# A Minibinder Against RteC Protein: Side Chains at a Helical Interface

The target is RteC protein, possibly a single domain of it.

Target sequence: MIRIKNLIQVIINFVIKKVKTVNNKKKVIWTGSQIDLMEIVYMIYMTEKVFNEKGRHATINELAEAIFTLMNKKVPATPTKVVDNLKKRHDPKELSILYKVLKKLYHLF

Starting binder sequence: DTITITVPPGATEDEKNAAIFDGQVTAVREVADAEDAYERAGRSPAARRRYERRVRELFESYDRAYDAV

This is the structural model for those sequences.
């Protein structure tokens, strides 16, 4: 059992809130919005801890495809466009998972 | 390593929000870098204290920069 006080653990905790298990077959469904899921993808991308099968850091497109498919959601046709929309959201402290993750990590110490 | 949010005079709301988001991205990247430094230092108690101090500094700096916008 891993007790983690770091960025990845906080991201995992936010993801768990939006995941349902289907038929005990370890299939999961994302029940949050597309833009929230894409923000999570972007956070994972920024950590640079995920590698593709060629040993390079996974691109945002590769991560979006993997994560949206895993969550049983339609993959955005242009993930970078969804990121641009993230940048334009009104009231980023209220809506941004990035801010909530930073705030949660701050409060762990 | 202070987080700054630079909004040019006459910025649209979209440009202002993009600058705020860029500050968040910078803060997250700096936290990820601090985690890497903690790992490279062997996760010693002293390295952990430096990591925790850095995270606090980064969040507080971003929060102040946002509030000044």
């Amino acid at each position: 059992m891993i007790r983690i006080k770091n960025l990845i653990q906080v991201i995992i905790n936010f993801v768990i809130k939006k995941v349902k298990t289907v038929n005990n077959k370890k299939k999961v469904i994302w029940t949050g919005s597309q833009i929230d899921l894409m923000e999570i993808v972007y956070m994972i991308y920024m950590t640079e801890k995920v590698f593709n099968e060629k040993g390079r850091h996974a691109t945002i497109n590769e991560l979006a495809e993997a994560i949206f498919t895993l969550m049983n959601k339609k993959v955005p046709a242009t993930p970078t466009k969804v990121v641009d929309n993230l940048k334009k959201r009104h009231d980023p402290k209220e809506l941004s998972i990035l801010y909530k993750v930073l705030k949660k990590l701050y409060h762990l110490f | 390593d202070t987080i700054t949010i630079t909004v040019p005079p006459g910025a649209t709301e979209d440009e202002k929000n993009a600058a705020i988001f860029d500050g968040q991205v910078t803060a997250v990247r700096e936290v990820a870098d601090a985690e890497d430094a903690y790992e490279r230092a062997g996760r010693s108690p002293a390295a952990r204290r430096r990591y925790e101090r850095r995270v606090r500094e980064l969040f507080e700096s971003y929060d102040r920069a946002y509030d000044a916008v």

No laboratory binding data support what follows; the structures and the outcomes alike are computed predictions.

## V28M, D36E and F59Y

The first round makes three replacements in the binder. V28, in its first helix, packs on the target's L102. D36, further along that helix, forms a salt bridge with the target's K49. F59, in the second helix, packs on the target's Y99, L102, K103 and Y106.

The new design is expected to be a stronger binder than the start and becomes the running best. M28 now reaches the target's M43, L98 and V101 as well as L102, while E36 keeps the salt bridge and Y59 keeps all four of F59's contacts. The longer, flexible methionine probably covers more of the nonpolar surface, though the round does not separate the three effects.

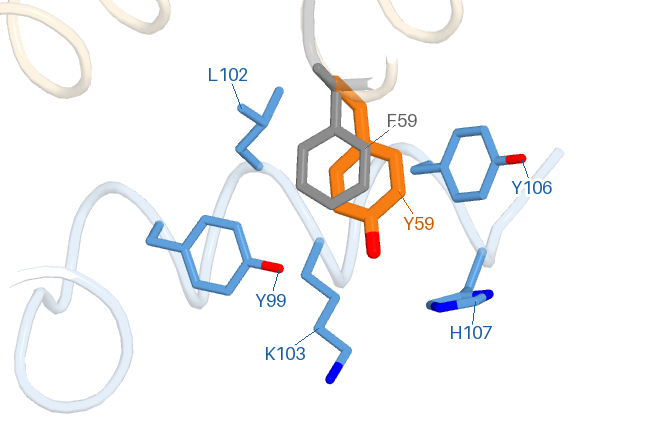
Close-up of F59Y, with the old side chain gray, the new one orange and the target's Y99, L102, K103, Y106 and H107 blue. Dashes in these pictures mark polar contacts in a single prediction; some don't hold up in repeat predictions, and the text doesn't count them.

## E52F and Y62L

Both replacements fall in the binder's second helix. E52 packs on the target's F109, in a loop at the chain's end, and Y62 packs on the target's K93 and Y99. Each gives way to a nonpolar side chain.

This version is expected to be a much weaker binder, so the running best stays. The model finds no reliable placement for it, which leaves no new contacts to read. Losing the tyrosine's aromatic ring beside Y99 may contribute, but the blame cannot be divided.

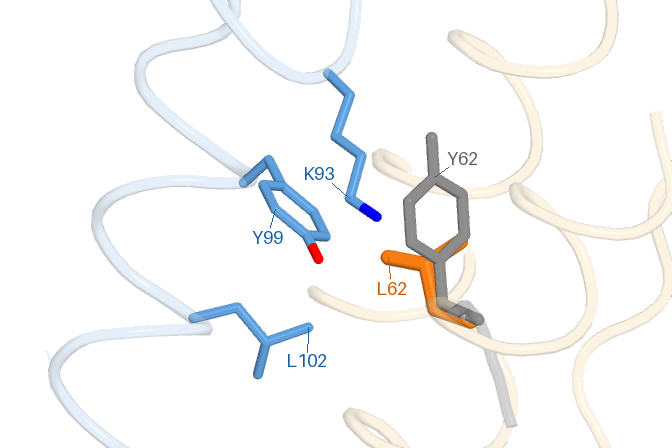
Close-up of Y62L beside the target's K93, Y99 and L102.

## Q24E, E35P and Y51V

Q24, in the binder's first helix, hydrogen-bonds to the target's S96 and to the backbone of P92, and packs on Y99. E35, in the same helix, has no steady contact with the target. Y51, in the second helix, packs on the target's F109.

The combination is expected to be a much weaker binder and is dropped. Again no dependable pose emerges. Proline generally disrupts the middle of a helix, so E35P is a plausible cause, but the other two replacements could share in it.

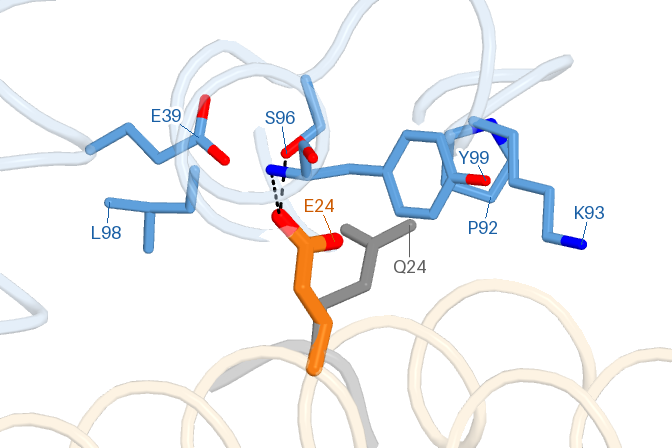
Close-up of Q24E beside the target's E39, P92, K93, S96, L98 and Y99.

## Q24L, A41G and E52K

Position 24 changes again, this time to leucine, giving up the glutamine's hydrogen bonds to S96 and the P92 backbone. A41, near the end of the first helix, touches nothing on the target. E52 packs on the target's F109.

With these three replacements the design is expected to be a stronger binder, and it is the new running best. L24 packs on the target's L98 and Y99, K52 stays against F109, and G41 remains free of contacts. A nonpolar side chain probably suits the L98 and Y99 surface better than an amide does.

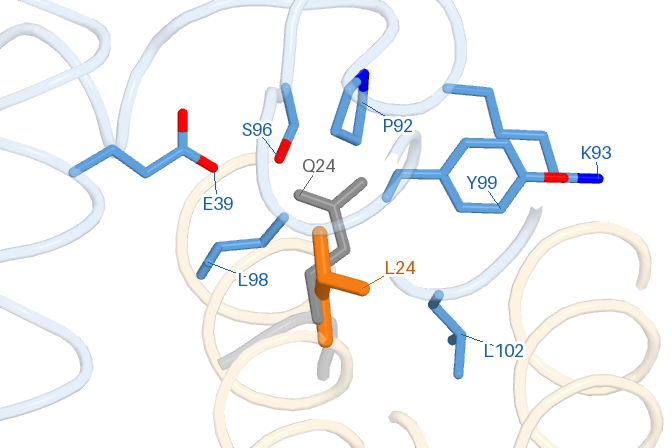
Close-up of Q24L beside the target's E39, P92, K93, S96, L98, Y99 and L102.

## M28I and E36M

Both replacements are in the binder's first helix. M28 packs on the target's I8, M43, L98, V101 and L102; E36 holds the salt bridge with K49.

The pair is expected to be a weaker binder, and the running best is unchanged. I28 keeps M43, L98 and L102 but loses I8 and V101, and M36 has no steady contact at all. The shorter reach at 28 and the lost charge pairing at 36 are both likely costs, in unknown proportion.

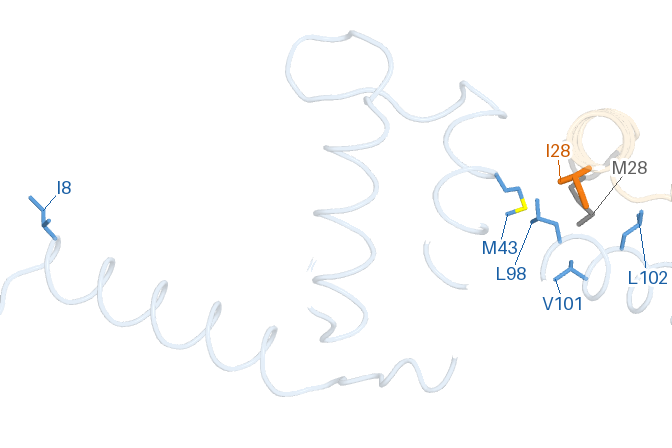
Close-up of M28I beside the target's I8, M43, L98, V101 and L102.

## R48K and D67E

R48, near the start of the binder's second helix, only grazes the target's F109. D67, near that helix's far end, forms a salt bridge with the target's K93. Both replacements preserve charge.

The result is expected to bind about equally well, so the running best is kept. K48 makes no steady contact, and E67 retains the salt bridge. Keeping the negative charge opposite K93 probably explains why so little changes.

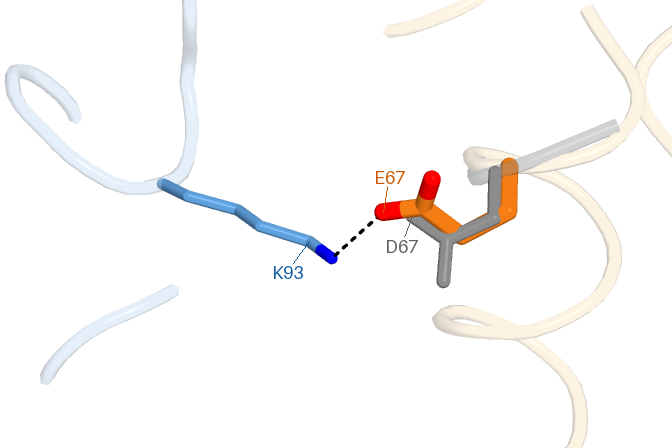
Close-up of D67E beside the target's K93.

## L24M, Y51F and Y62F

L24 packs on the target's L98 and Y99. In the second helix, Y51 hydrogen-bonds to the target's N6 and packs on F109, while Y62 packs on Y99. The two tyrosines lose only their hydroxyl groups.

This trio is expected to be a weaker binder and is not carried forward. M24 keeps both contacts and adds S96, and both phenylalanines keep their packing, but the hydrogen bond to N6 is gone. That loss is a reasonable suspect, though not an isolated one.

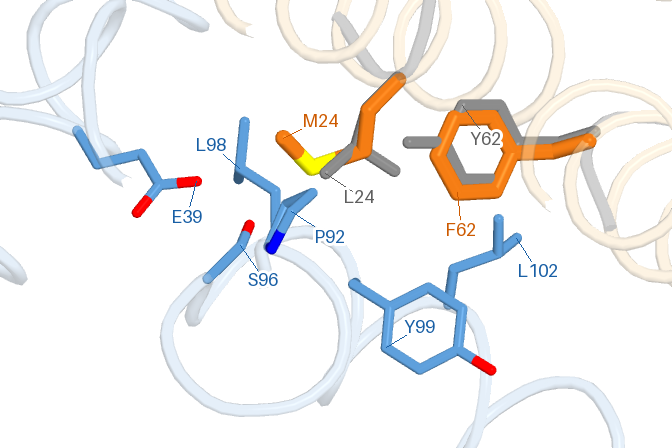
Close-up of L24M and Y62F beside the target's E39, P92, S96, L98, Y99 and L102.

## A32L and E35Q

Two neighbouring stretches of the first helix change. A32 comes only marginally close to the target's I8, Q9 and I12. E35 hydrogen-bonds to the target's N6 and packs on N6 and Q9.

The double replacement is expected to be a stronger binder and becomes the running best. L32 now packs on the target's M43, whereas Q35 does little more than brush V10. The added nonpolar contact at 32 probably outweighs what position 35 gives up.

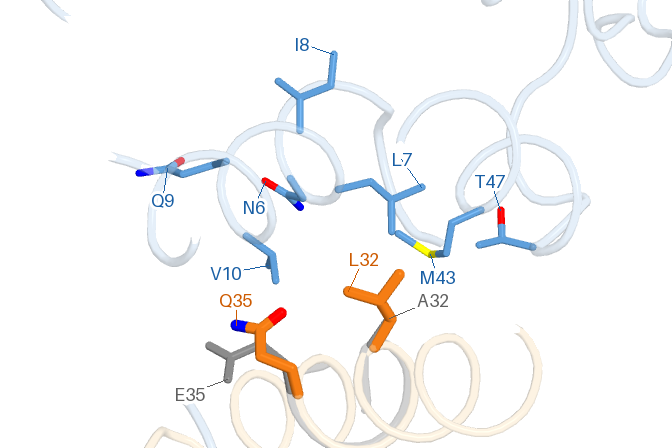
Close-up of E35Q and A32L beside the target's N6, L7, I8, Q9, V10, M43 and T47.

## R48F, Y59I and Y62L

All three positions lie in the binder's second helix. R48 grazes the target's F109. Y59 hydrogen-bonds to the target's Y99 and packs on Y99, L102, K103 and Y106. Y62 packs on Y99.

A much weaker binder is expected, and the running best stands. F48 still only grazes F109 and L62 still packs on Y99, but I59 keeps just L102 and Y106. Swapping an aromatic ring with a hydroxyl for a smaller aliphatic side chain at 59 is the likeliest loss.

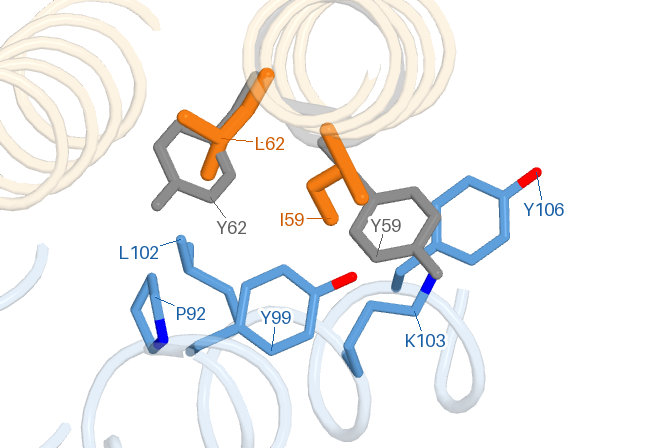
Close-up of Y59I and Y62L beside the target's P92, Y99, L102, K103 and Y106.

## K52L and D67N

K52 hydrogen-bonds to the backbone of the target's F109 and packs on its ring. D67 forms the salt bridge with the target's K93. Both replacements remove a charge.

Predicted binding is essentially level, and the running best remains in place. L52 keeps the packing on F109 without the hydrogen bond, and N67 hardly meets K93. Neither polar contact therefore looks essential, unless one replacement masks the other's cost.

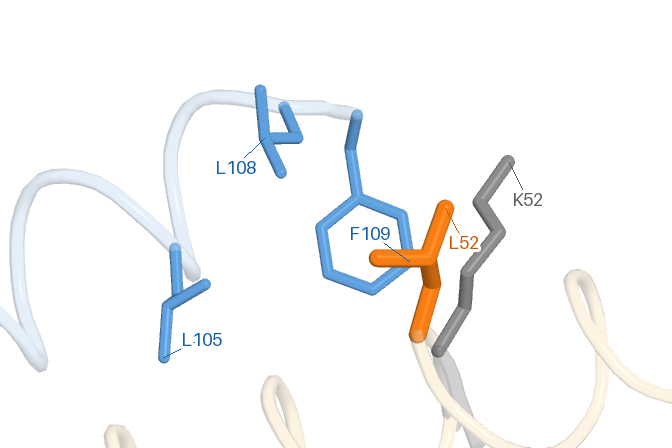
Close-up of K52L beside the target's L105, L108 and F109.

## R29M, R56Q and E60D

R29, in the first helix, packs on the target's T47. In the second helix, R56 packs on the target's Y106, and E60 both packs on Y106 and hydrogen-bonds to it.

The design is expected to bind about as well as the running best, which is retained. M29 touches M46 as well as T47, Q56 still packs on Y106, and D60, shorter by one carbon, loses touch with the target. The gain at 29 may offset the loss at 60.

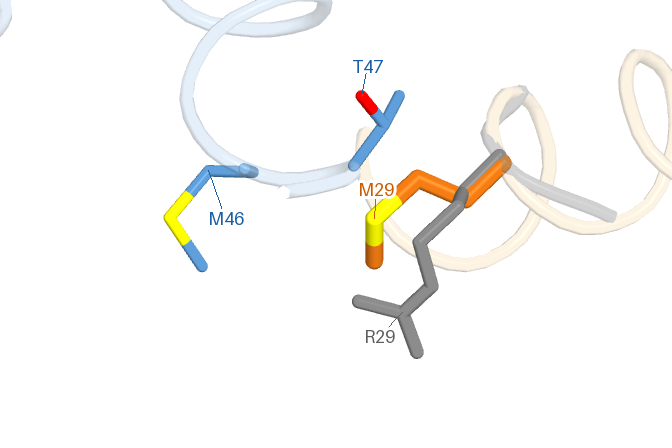
Close-up of R29M beside the target's M46 and T47.

## F21Y, R56M and Y66S

F21, in the first helix, packs on the target's E39, Y42, L86 and K87. R56 packs on Y106. Y66, near the end of the second helix, hydrogen-bonds to the target's D91 and packs on P92 and K93.

No clear change in binding is expected, and the running best holds. Y21 keeps every contact and adds a hydrogen bond to E39, M56 stays on Y106, and S66 has only a hydrogen bond to K93. An aromatic ring at 21 seems to be what matters, with or without its hydroxyl.

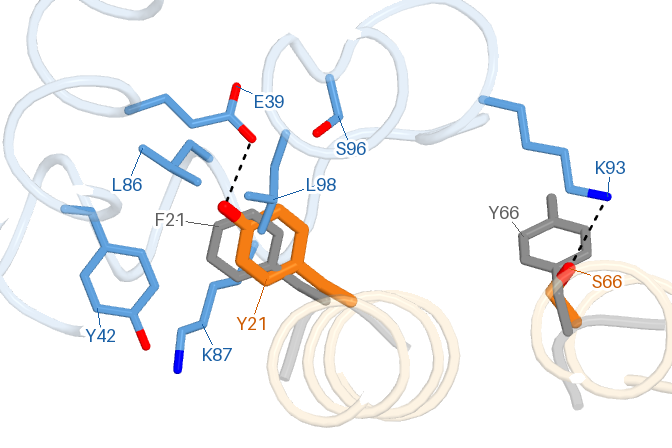
Close-up of F21Y and Y66S beside the target's E39, Y42, L86, K87, K93, S96 and L98.

## F21I and Y59Q

Here both helices lose an aromatic ring. F21 packs on the target's E39, Y42, L86 and K87; Y59 hydrogen-bonds to Y99 and packs on Y99, L102, K103 and Y106.

The design is expected to be a far weaker binder and is set aside. I21 packs on Y42, L86 and P92, while Q59 hydrogen-bonds to the backbones of L102 and K103 but packs only on L102. New hydrogen bonds probably do not repay the lost aromatic packing.

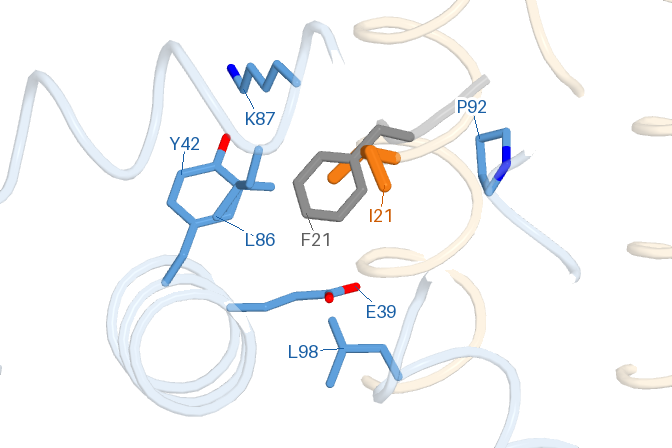
Close-up of F21I beside the target's E39, Y42, L86, K87, P92 and L98.

## L32R and D63N

L32 packs on the target's M43. D63, in the second helix, forms a salt bridge with the target's K93.

The pair is expected to be a weaker binder, leaving the running best as it is. Yet R32 gains a salt bridge with E48, a hydrogen bond to the M46 backbone and packing on T47, and N63 hydrogen-bonds to K93 and Y99. The contact count does not explain the decline; the lost charge pairing at 63 is one possible reason.

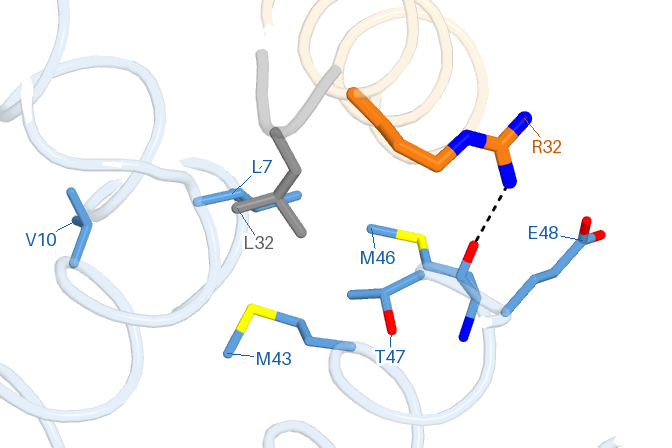
Close-up of L32R beside the target's L7, V10, M43, M46, T47 and E48.

## V25T, V55A and Y66R

V25, in the first helix, packs on the target's Y42 and M46. V55, in the second, packs on L105 and F109. Y66 hydrogen-bonds to D91 and packs on P92 and K93.

This version is expected to be a much weaker binder and goes no further. T25 loses M46, A55 loses L105, and R66 makes only marginal contact with K93 and Y99. Reduced nonpolar packing probably hurts, and a positive charge near K93 is unlikely to help.

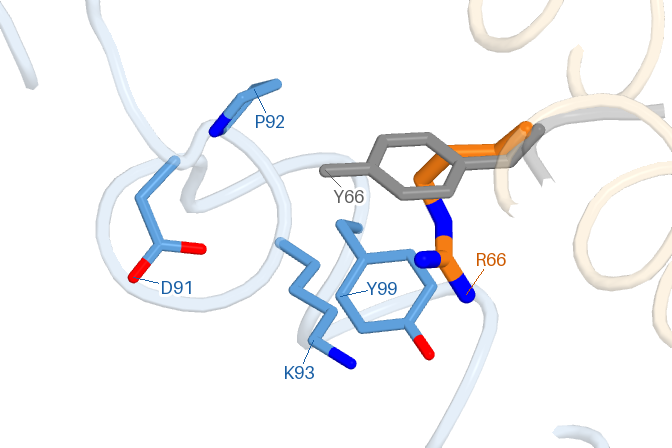
Close-up of Y66R beside the target's D91, P92, K93 and Y99.

## D22P, V25N and Q35L

All three replacements are in the first helix. D22 lies at the margin of the target's Y42 and K87, V25 packs on Y42 and M46, and Q35 brushes V10.

A far weaker binder is expected, and the running best survives. The model cannot place this version with confidence. Proline within the helix is a likely culprit, and polar asparagine at a nonpolar contact may add to the damage.

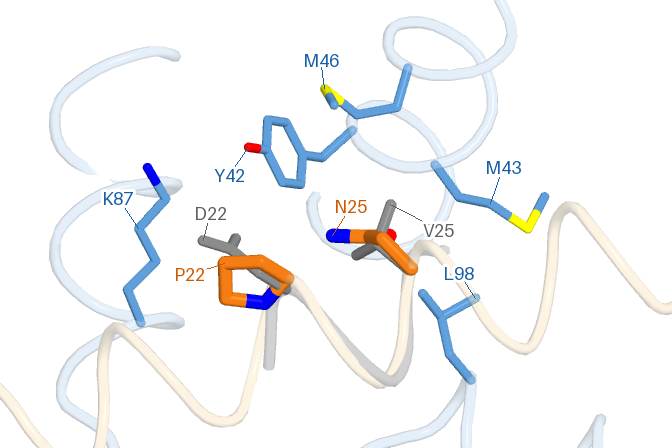
Close-up of V25N and D22P beside the target's Y42, M43, M46, K87 and L98.

## E36G, K52R and V55N

E36 packs on the target's I2 and forms the salt bridge with K49. K52 packs on F109 and hydrogen-bonds to its backbone. V55 packs on L105 and F109.

The three together are expected to make a much weaker binder, so they are rejected. G36 only skims I2, R52 has no steady contact, and N55 retains L105 but not F109. Lost charge pairing at 36 and a polar group at 55 are both plausible causes.

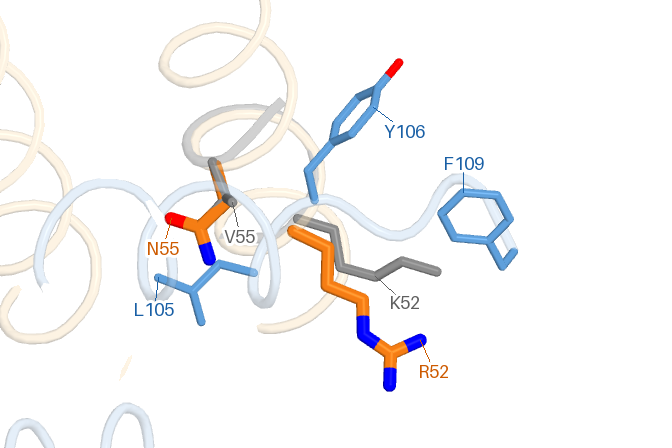
Close-up of V55N and K52R beside the target's L105, Y106 and F109.

## R56M and Y59Q

R56 packs on the target's Y106. Y59 hydrogen-bonds to Y99 and packs on Y99, L102, K103 and Y106.

The design is expected to be a far weaker binder, and the running best is kept. M56 makes no steady contact this time; Q59 hydrogen-bonds to the L102 backbone and packs on L102 and Y106. Since M56 also appears in a round with little change, the missing aromatic ring at 59 is the likelier cause.

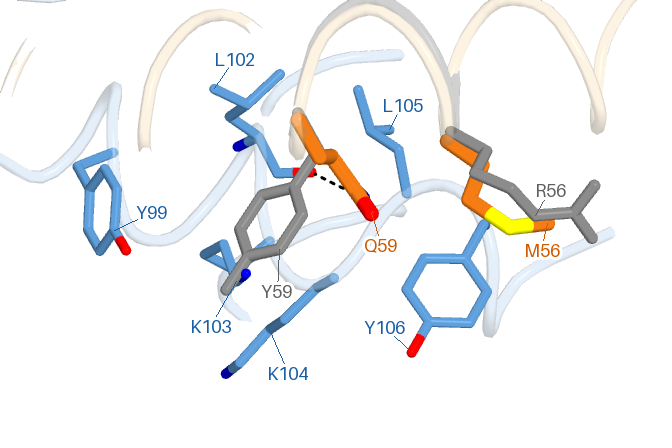
Close-up of Y59Q and R56M beside the target's Y99, L102, K103, K104, L105 and Y106.

## The overall best design

The overall best is the version reached with A32L and E35Q. It also carries V28M, D36E, F59Y, Q24L, A41G and E52K, and is expected to be a far stronger binder than the start.

Final binder sequence: DTITITVPPGATEDEKNAAIFDGLVTAMREVLDAQEAYERGGRSPAARRRYKRRVRELYESYDRAYDAV

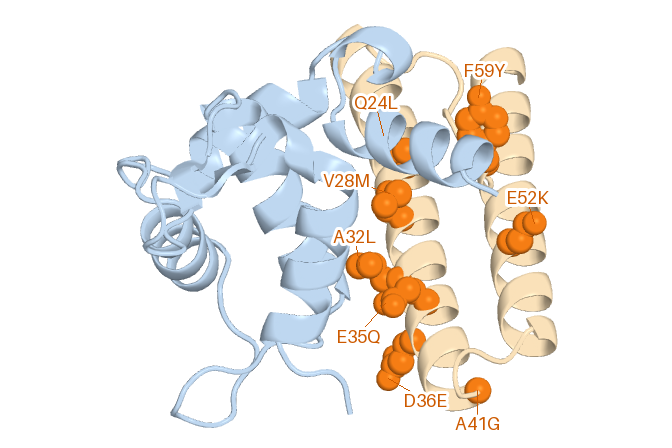
The whole final complex, with the target pale blue, the binder pale orange and the side chains that differ from the start shown as orange spheres.

## What this target wants from a binder

The predictions favor a first helix with a nonpolar face. Leucine at 24, valine at 25, methionine at 28 and leucine at 32 meet the target's Y42, M43, M46, L98, V101, L102 and Y99. Position 21 favors an aromatic ring: tyrosine is tolerated, while isoleucine appears only in a much weaker pair.

On the second helix, Y59 is the clearest anchor. Isoleucine and glutamine there both accompany large predicted losses. Y51 and Y62 are best kept, and V55 should stay nonpolar and no smaller, although these positions were never tested alone.

Acids suit the target's lysines: E36 faces K49, and D63 faces K93. D67 also pairs with K93 but seems more replaceable. Positions 29, 48, 52, 56 and 60 tolerate some changes, so they are gentler places to explore.

The predictions advise against proline inside the first helix, polar side chains at 25 or 55, and arginine at 66 near K93. Each of these warnings comes from combined replacements, so each is a strong suspicion, not an isolated effect. A new hydrogen bond is also a poor trade for lost aromatic packing.